Student: The target is translation initiation factor 1A: MPEEEPIRVRLPEGKQVLGIVEELLGASRFRVSCKDGHTRICRIPGKFRKRANISVGDIVLVEPWDVESEEKGDILWIYTKTHANWLRQKGYI

The starting nanobody is: EVQLVESGGGLVQTGDSLRLSCAASGSNLDGYAMAWFRQAPGKQRELVARVYGNGIIKYADFAKVRFTISRDTAKQTVYLQMSSLRPEDTAVYYCAVKDFIRQYWGQGTQVTVSS

Computed backbone of the complex, before any changes:
């Protein structure tokens, strides 16, 4: 009998905001359309770059930079399709 | 499904004020950007003002002095206070909400400013 598994989906905290990857810009940079209406050029911090497999249409968690916060941010998390669907079902996106 | 309903338009004279309202229903739009656009006959639809999900507001140059956008999150409503209206402000005014890269539109409300 399949066990029901709790769904743990990272949610935005503080100034963090959900976004959709609109375009891959090269050099580990991404154009991300964020829920708050800003479009930001985002980077993946540090060692996460080795594990990043980002495609256009992916849902991501963005932390806007303190400077140029309307234009720049860091991608903190990349949601799986399952977790992105959960976010949609719950109304986060 | 999000539905946007504009109201408050009408026929007014040069120098008058109007307050447009846009009521949103069908979804909680807290955290989303909302905007007013307008379209005069024979012209392209143009931004008037936008309030972003983080509270930042931006205006088109023609609107900076005479128009004020505001938002009541509890009522799911965005407003456009227009003052010192001129005949060139005659247009259909549309409310929009930006859902990431898509914009959803209301049906619009006509504002006509006579001399």
């Amino acid at each position: 009998m399949p066990e029901e598994e709790p769904i743990r989906v990272r949610l935005p905290e503080g100034k963090q905001v959900l976004g959709i990857v609109e375009e891959l810009l090269g050099a580990s940079r991404f154009r991300v359309s964020c829920k708050d209406g800003h479009t930001r050029i985002c980077r993946i911090p540090g060692k996460f770059r080795k594990r990043a497999n980002i495609s256009v249409g992916d849902i991501v968690l963005v932390e806007p930079w303190d400077v140029e916060s309307e234009e720049k941010g860091d991608i903190l998390w990349i949601y799986t399709k399952t977790h992105a669907n959960w976010l949609r079902q719950k109304g986060y996106i | 499904e999000v539905q946007l309903v504009e109201s408050g338009g009408g026929l007014v004279q040069t120098g008058d004020s109007l307050r447009l309202s846009c009521a949103a229903s069908g979804s909680n739009l807290d955290g989303y950007a909302m905007a007013w656009f307008r379209q005069a006959p024979g012209k392209q639809r143009e931004l008037v003002a936008r309030v972003y999900g983080n509270g930042i507001i931006k205006y088109a140059d023609f609107a900076k002095v005479r128009f004020t956008i505001s938002r009541d999150t509890a009522k799911q409503t965005v407003y456009l206070q227009m003052s010192s209206l001129r005949p060139e402000d005659t247009a259909v005014y549309y409310c929009a909400v930006k859902d990431f890269i898509r914009q959803y539109w209301g049906q619009g409300t006509q504002v006509t400013v006579s001399s």

Tutor: All structures and binding effects here are computed, and would need experiments to confirm them.

Student: The first trial is Tyr32→Trp in the binder's CDR1, numbering each chain sequentially. What does it do?

Tutor: Tyr32 rests against Lys35 in a target loop. With tryptophan, predicted affinity is much lower, and no reliable binding arrangement emerges. The double ring may be too bulky there.

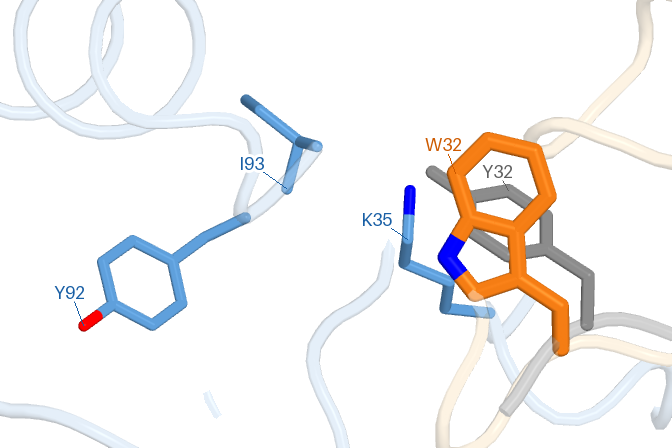
Tyr32→Trp near target Lys35, Tyr92 and Ile93, with the old side chain gray, the new one orange and target residues blue. Throughout, dashed lines are the polar contacts of just the one model drawn; the description keeps to bonds found in a majority of the models.

Student: What about Gly53→Asp in CDR2?

Tutor: Gly53 forms a backbone-to-backbone hydrogen bond with target Asp36. The mutation sharply lowers predicted affinity and leaves the pose uncertain. A side chain could crowd this close approach, and an acidic one could also repel Asp36.

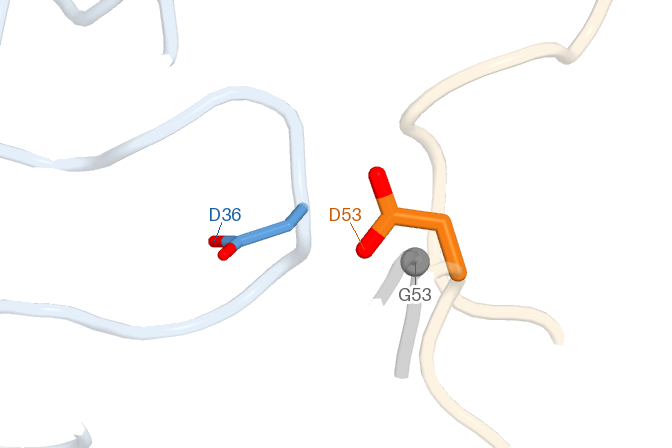
Gly53→Asp overlaid on the parent's pose, beside target Asp36.

Student: And Tyr52→Ser together with Lys98→Ser?

Tutor: Tyr52, in CDR2, lies against Gly37 and His38 on a target strand, while Lys98, in CDR3, only grazes Gly37. Predicted affinity is far lower, with no dependable pose. Losing the ring is a plausible cause, but this trial cannot separate the mutations.

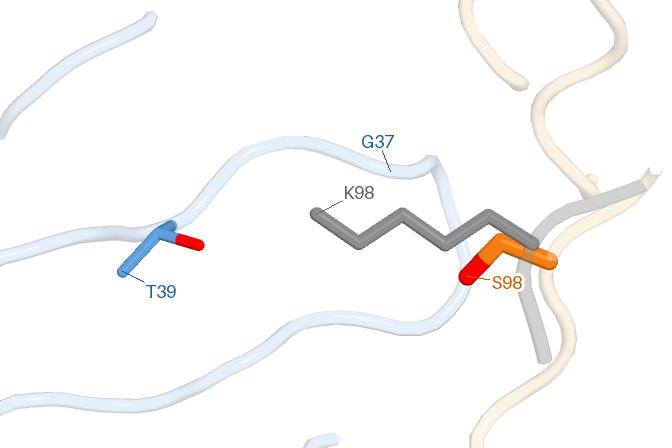
Lys98→Ser overlaid on the parent's pose, near target Gly37 and Thr39.

Student: How does Asn54→Asp fare in CDR2?

Tutor: Asn54 hydrogen-bonds to target His38. Predicted affinity is higher with aspartate, so this variant becomes the parent sequence. Asp54 keeps the bond, though it sits near the like charge of target Asp36. A carboxylate may be a better partner for the histidine, enough to outweigh that repulsion.

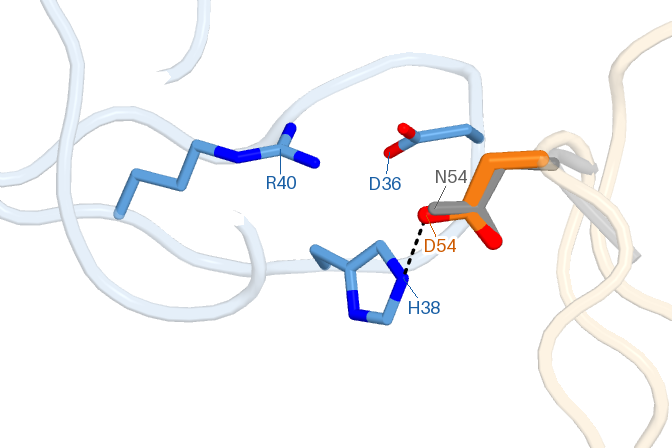
Asn54→Asp with target Asp36, His38 and Arg40.

Student: With Asp54 in place, what does Tyr52→Phe do?

Tutor: It removes the hydroxyl from the ring lying on target Gly37 and His38. Predicted affinity is essentially unchanged, and the parent sequence stays. Phenylalanine covers the same two residues, suggesting that the hydroxyl adds little.

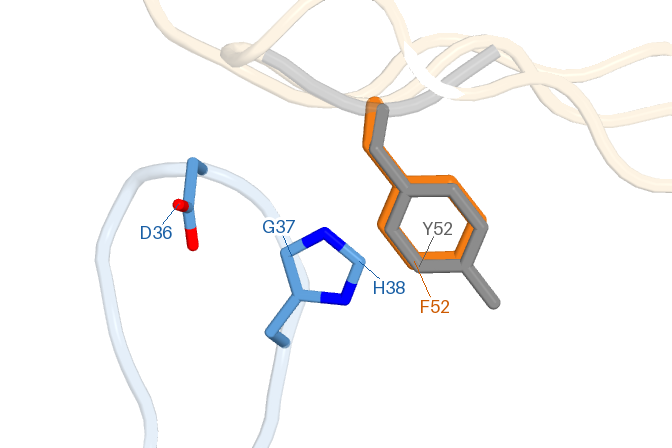
Tyr52→Phe with target Asp36, Gly37 and His38.

Student: And Tyr52→Ser by itself?

Tutor: This takes away the whole ring from Gly37 and His38. Predicted affinity is much lower, and the binder has no convincing placement. Serine thus does harm without any change at Lys98, probably because it is too small to cover the surface that glycine leaves exposed on the target.

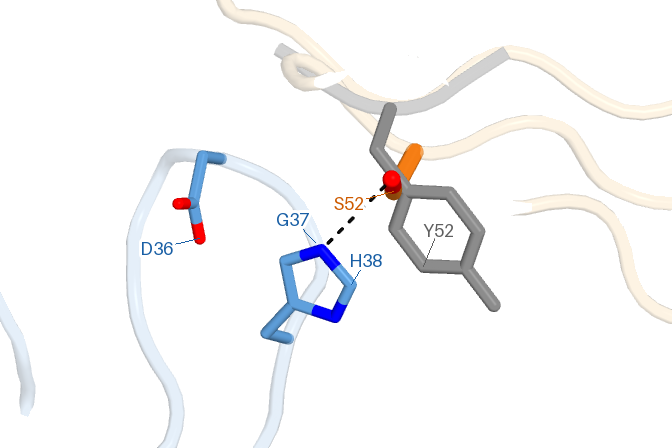
Tyr52→Ser with target Asp36, Gly37 and His38.

Student: Suppose Tyr52→Phe is combined with Asp99→Val?

Tutor: Tyr52 has its contacts with Gly37 and His38, whereas Asp99, in CDR3, has no lasting contact with the target. The pair gives much higher predicted affinity, and both mutations enter the parent sequence. Phe52 packs as before, and Val99 makes no steady contact either. Since Phe52 alone was neutral, the gain appears to come from Val99, alone or in concert with it. The contacts don't explain why; an effect on the shape of CDR3 is one possibility.

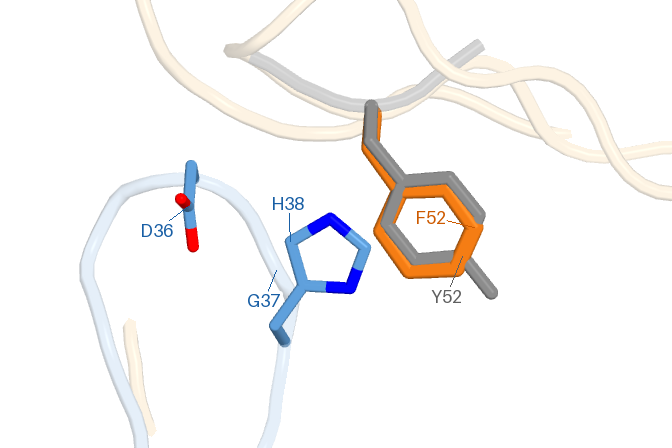
Tyr52→Phe, from the double mutant, with target Asp36, Gly37 and His38.

Student: Next door in CDR3, what happens with Phe100→Ile?

Tutor: Phe100 nestles against target Leu18, Gly19, Ile20, Cys34, Lys35 and Ile93, and its backbone hydrogen-bonds to Ser33. Isoleucine brings a large drop in predicted affinity. It touches only Ile20, Lys35 and Ile93, and the hydrogen bond is gone. A shorter, branched side chain apparently cannot fill this largely nonpolar site.

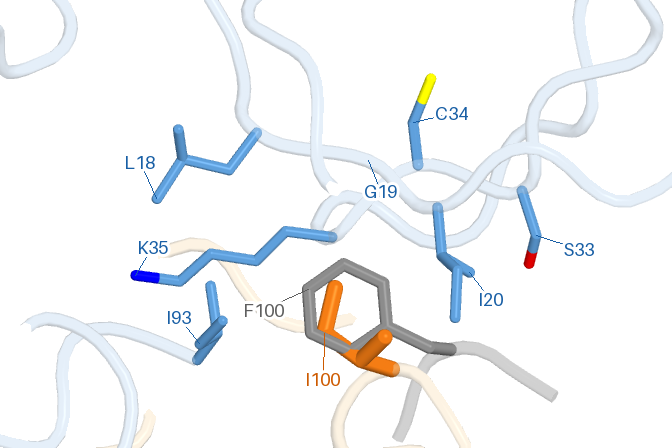
Phe100→Ile among target Leu18, Gly19, Ile20, Ser33, Cys34, Lys35 and Ile93.

Student: What does Phe52→Gly do?

Tutor: Phe52 covers target Gly37 and His38. Without its side chain, predicted affinity is far lower. Gly52 merely brushes Asp36, and the binder's Arg50 gains a hydrogen bond to the backbone of Gly37. That bond seems a poor substitute for the ring's packing.

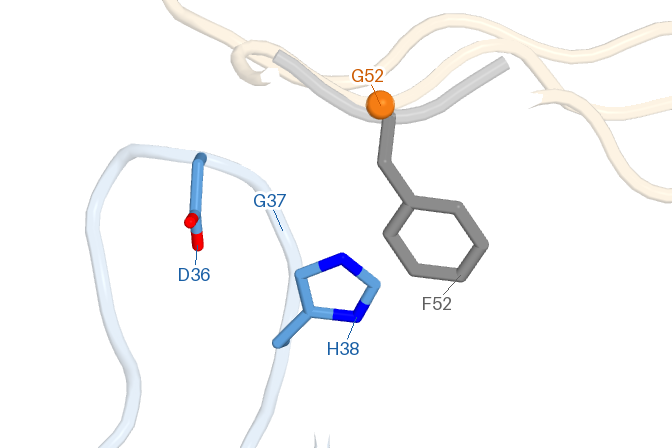
Phe52→Gly with target Asp36, Gly37 and His38.

Student: How about Phe100→Arg?

Tutor: This replaces the ring seated among target Leu18, Ile20, Ile93 and their neighbors. Predicted affinity is again much lower, this time without a trustworthy pose. Arginine is long, but its charge is probably costly to bury among nonpolar groups and next to Lys35.

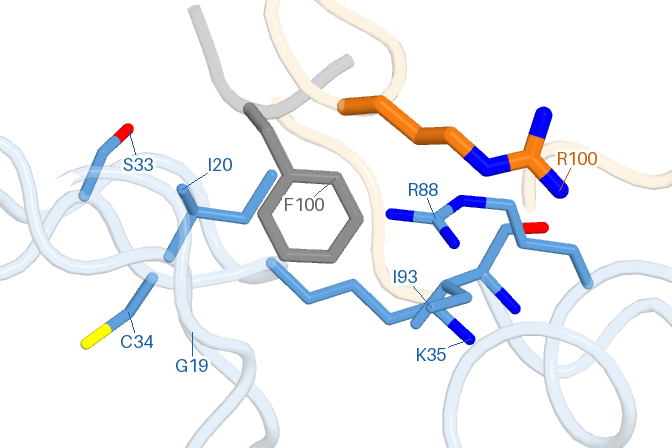
Phe100→Arg overlaid on the parent's pose, among target Gly19, Ile20, Ser33, Cys34, Lys35, Arg88 and Ile93.

Student: Back in CDR1, what about Tyr32→Asp?

Tutor: Tyr32 leans on the positively charged Lys35 of the target. Aspartate makes predicted affinity much lower, even though it forms a salt bridge with that lysine. The ring's packing is likely worth more than a charge pair, whose partners must give up favorable contacts with water.

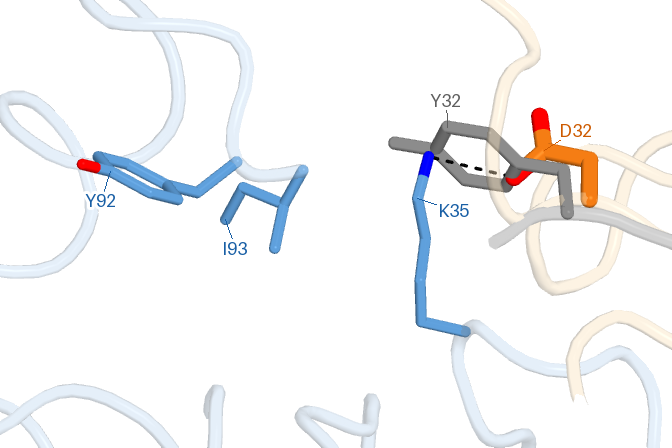
Tyr32→Asp near target Lys35, Tyr92 and Ile93.

Student: And Phe52→Lys with Asp54→Pro?

Tutor: Phe52 sits on target Gly37 and His38, and Asp54 hydrogen-bonds to His38 close to Asp36. Together the mutations leave predicted affinity far lower and the binding arrangement unresolved. The ring and the hydrogen-bonding side chain both disappear, and proline may distort CDR2, so neither mutation can be singled out.

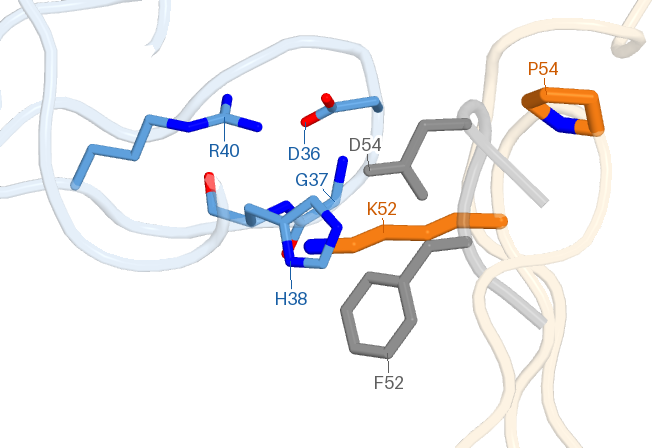
Phe52→Lys and Asp54→Pro overlaid on the parent's pose, with target Asp36, Gly37, His38 and Arg40.

Student: What comes of Gly53→Glu?

Tutor: Gly53 provides the backbone link to target Asp36. Predicted affinity is much lower with glutamate, and no clear pose remains. As with aspartate, crowding, charge repulsion or lost backbone flexibility could be responsible. Both replacements are acidic, so size and charge cannot be told apart.

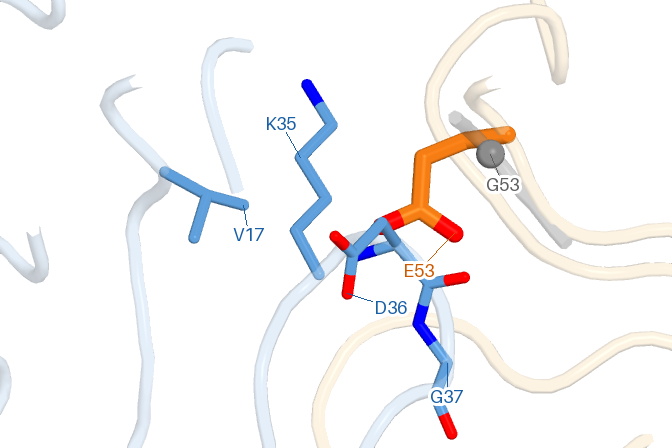
Gly53→Glu overlaid on the parent's pose, near target Val17, Lys35, Asp36 and Gly37.

Student: What if Tyr32→Ser accompanies Phe52→Trp?

Tutor: Those rings contact target Lys35 and the Gly37–His38 stretch, respectively. Predicted affinity falls steeply, and the binder cannot be placed with confidence. Serine may give up too much packing, or tryptophan may be too large; neither is tested alone at its position.

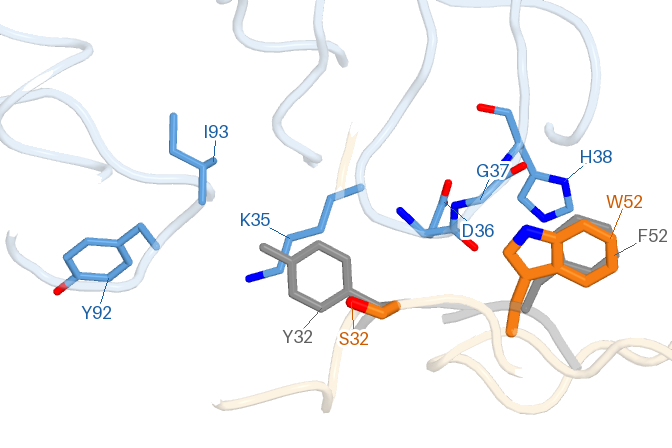
Tyr32→Ser and Phe52→Trp overlaid on the parent's pose, with target Lys35, Asp36, Gly37, His38, Tyr92 and Ile93.

Student: How does Tyr32→Phe do alongside Ile101→Tyr?

Tutor: Tyr32 contacts target Lys35, and Ile101, in CDR3, rests on Glu22 in a target strand. Predicted affinity is lower, so the parent sequence is kept. Phe32 still meets Lys35, while Tyr101 touches Ile20, Glu22 and Ser33 and makes a backbone hydrogen bond to Ser33. These added contacts don't account for the decline, and either mutation could be behind it.

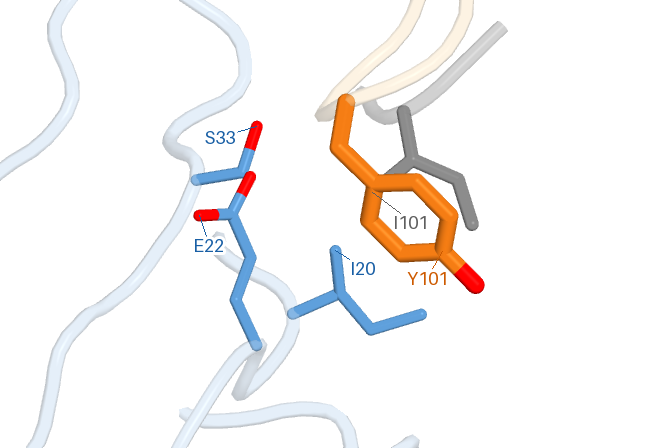
Ile101→Tyr with target Ile20, Glu22 and Ser33.

Student: And Gly31→His in CDR1?

Tutor: Gly31 makes only glancing contact with target Lys35 and Asp36. With histidine, predicted affinity is far lower and the pose is in doubt. There may be little room for a side chain, or CDR1 may need a backbone shape that glycine adopts easily.

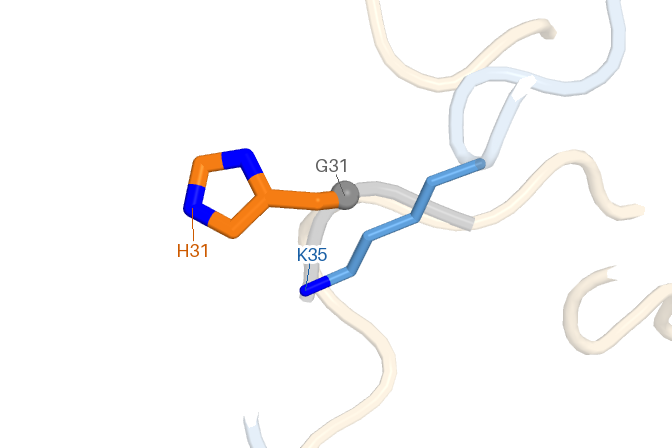
Gly31→His overlaid on the parent's pose, beside target Lys35.

Student: What about Phe52→Gly with Asp54→Asn?

Tutor: Both original residues engage target His38, with Phe52 also covering Gly37 and Asp54 lying near Asp36. The result is much lower predicted affinity and no reliable pose. That fits the separate trials, in which glycine at 52 was harmful and asparagine at 54 was less favorable than aspartate.

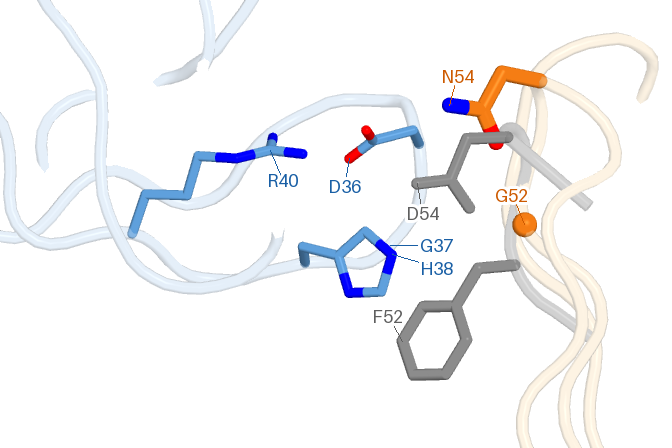
Phe52→Gly and Asp54→Asn with target Asp36, Gly37, His38 and Arg40.

Student: What does Phe100→Leu do?

Tutor: Phe100 spans the site from target Leu18 and Ile20 to Cys34, Lys35 and Ile93, with its backbone bonded to Ser33. Predicted affinity is lower, though the loss is smaller than with isoleucine or arginine. Leu100 retains only Ile20 and Ile93 and loses the hydrogen bond. Meanwhile, the binder's Tyr32 reaches Ile93 and its Ile101 reaches Ile20, which may partly compensate. Even so, being hydrophobic seems insufficient without the ring's breadth.

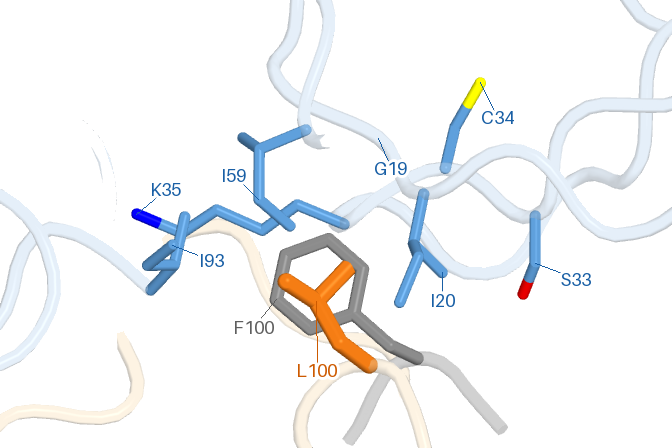
Phe100→Leu among target Gly19, Ile20, Ser33, Cys34, Lys35, Ile59 and Ile93.

Student: Which design comes out best overall?

Tutor: The one carrying Tyr52→Phe, Asn54→Asp and Asp99→Val. Its predicted affinity is much higher than that of the starting nanobody, and its interface is modelled with confidence.

Its sequence is: EVQLVESGGGLVQTGDSLRLSCAASGSNLDGYAMAWFRQAPGKQRELVARVFGDGIIKYADFAKVRFTISRDTAKQTVYLQMSSLRPEDTAVYYCAVKVFIRQYWGQGTQVTVSS

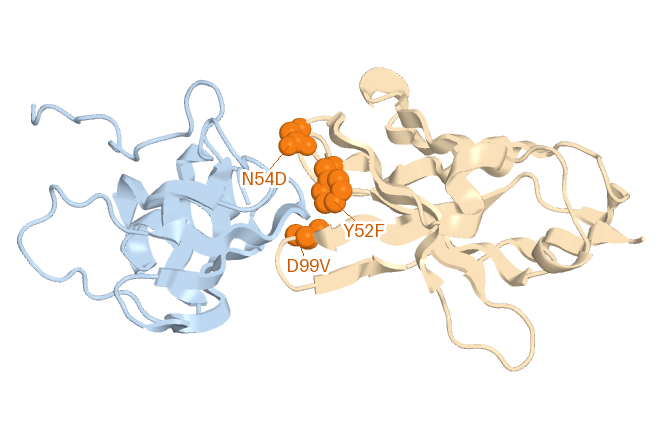
The final complex, with the target pale blue, the binder pale orange and side chains that differ from the start as orange spheres.

Student: So what does this target want from a binder?

Tutor: The predictions favor three well-fitted aromatic rings on the binder: Phe100 in the nonpolar site around target Leu18, Ile20 and Ile93, phenylalanine or tyrosine at 52 over Gly37 and His38, and Tyr32 against Lys35. In CDR2, they favor Gly53 for the backbone bond to Asp36, and Asp54 as a partner for His38. Binder Ile56 on His38 and Glu70, and the salt bridge from binder Lys58 to Glu70, also contribute contacts, though neither is varied here. Ile101 rests on target Glu22, and valine is preferred to aspartate at binder position 99 despite making no steady contact.

The predictions argue against removing the ring at 52, using aliphatic or positively charged residues at 100, placing tryptophan or aspartate at 32, or putting histidine at 31 or an acid at 53. On this surface, a new salt bridge or hydrogen bond does not appear to repay the loss of a well-seated ring.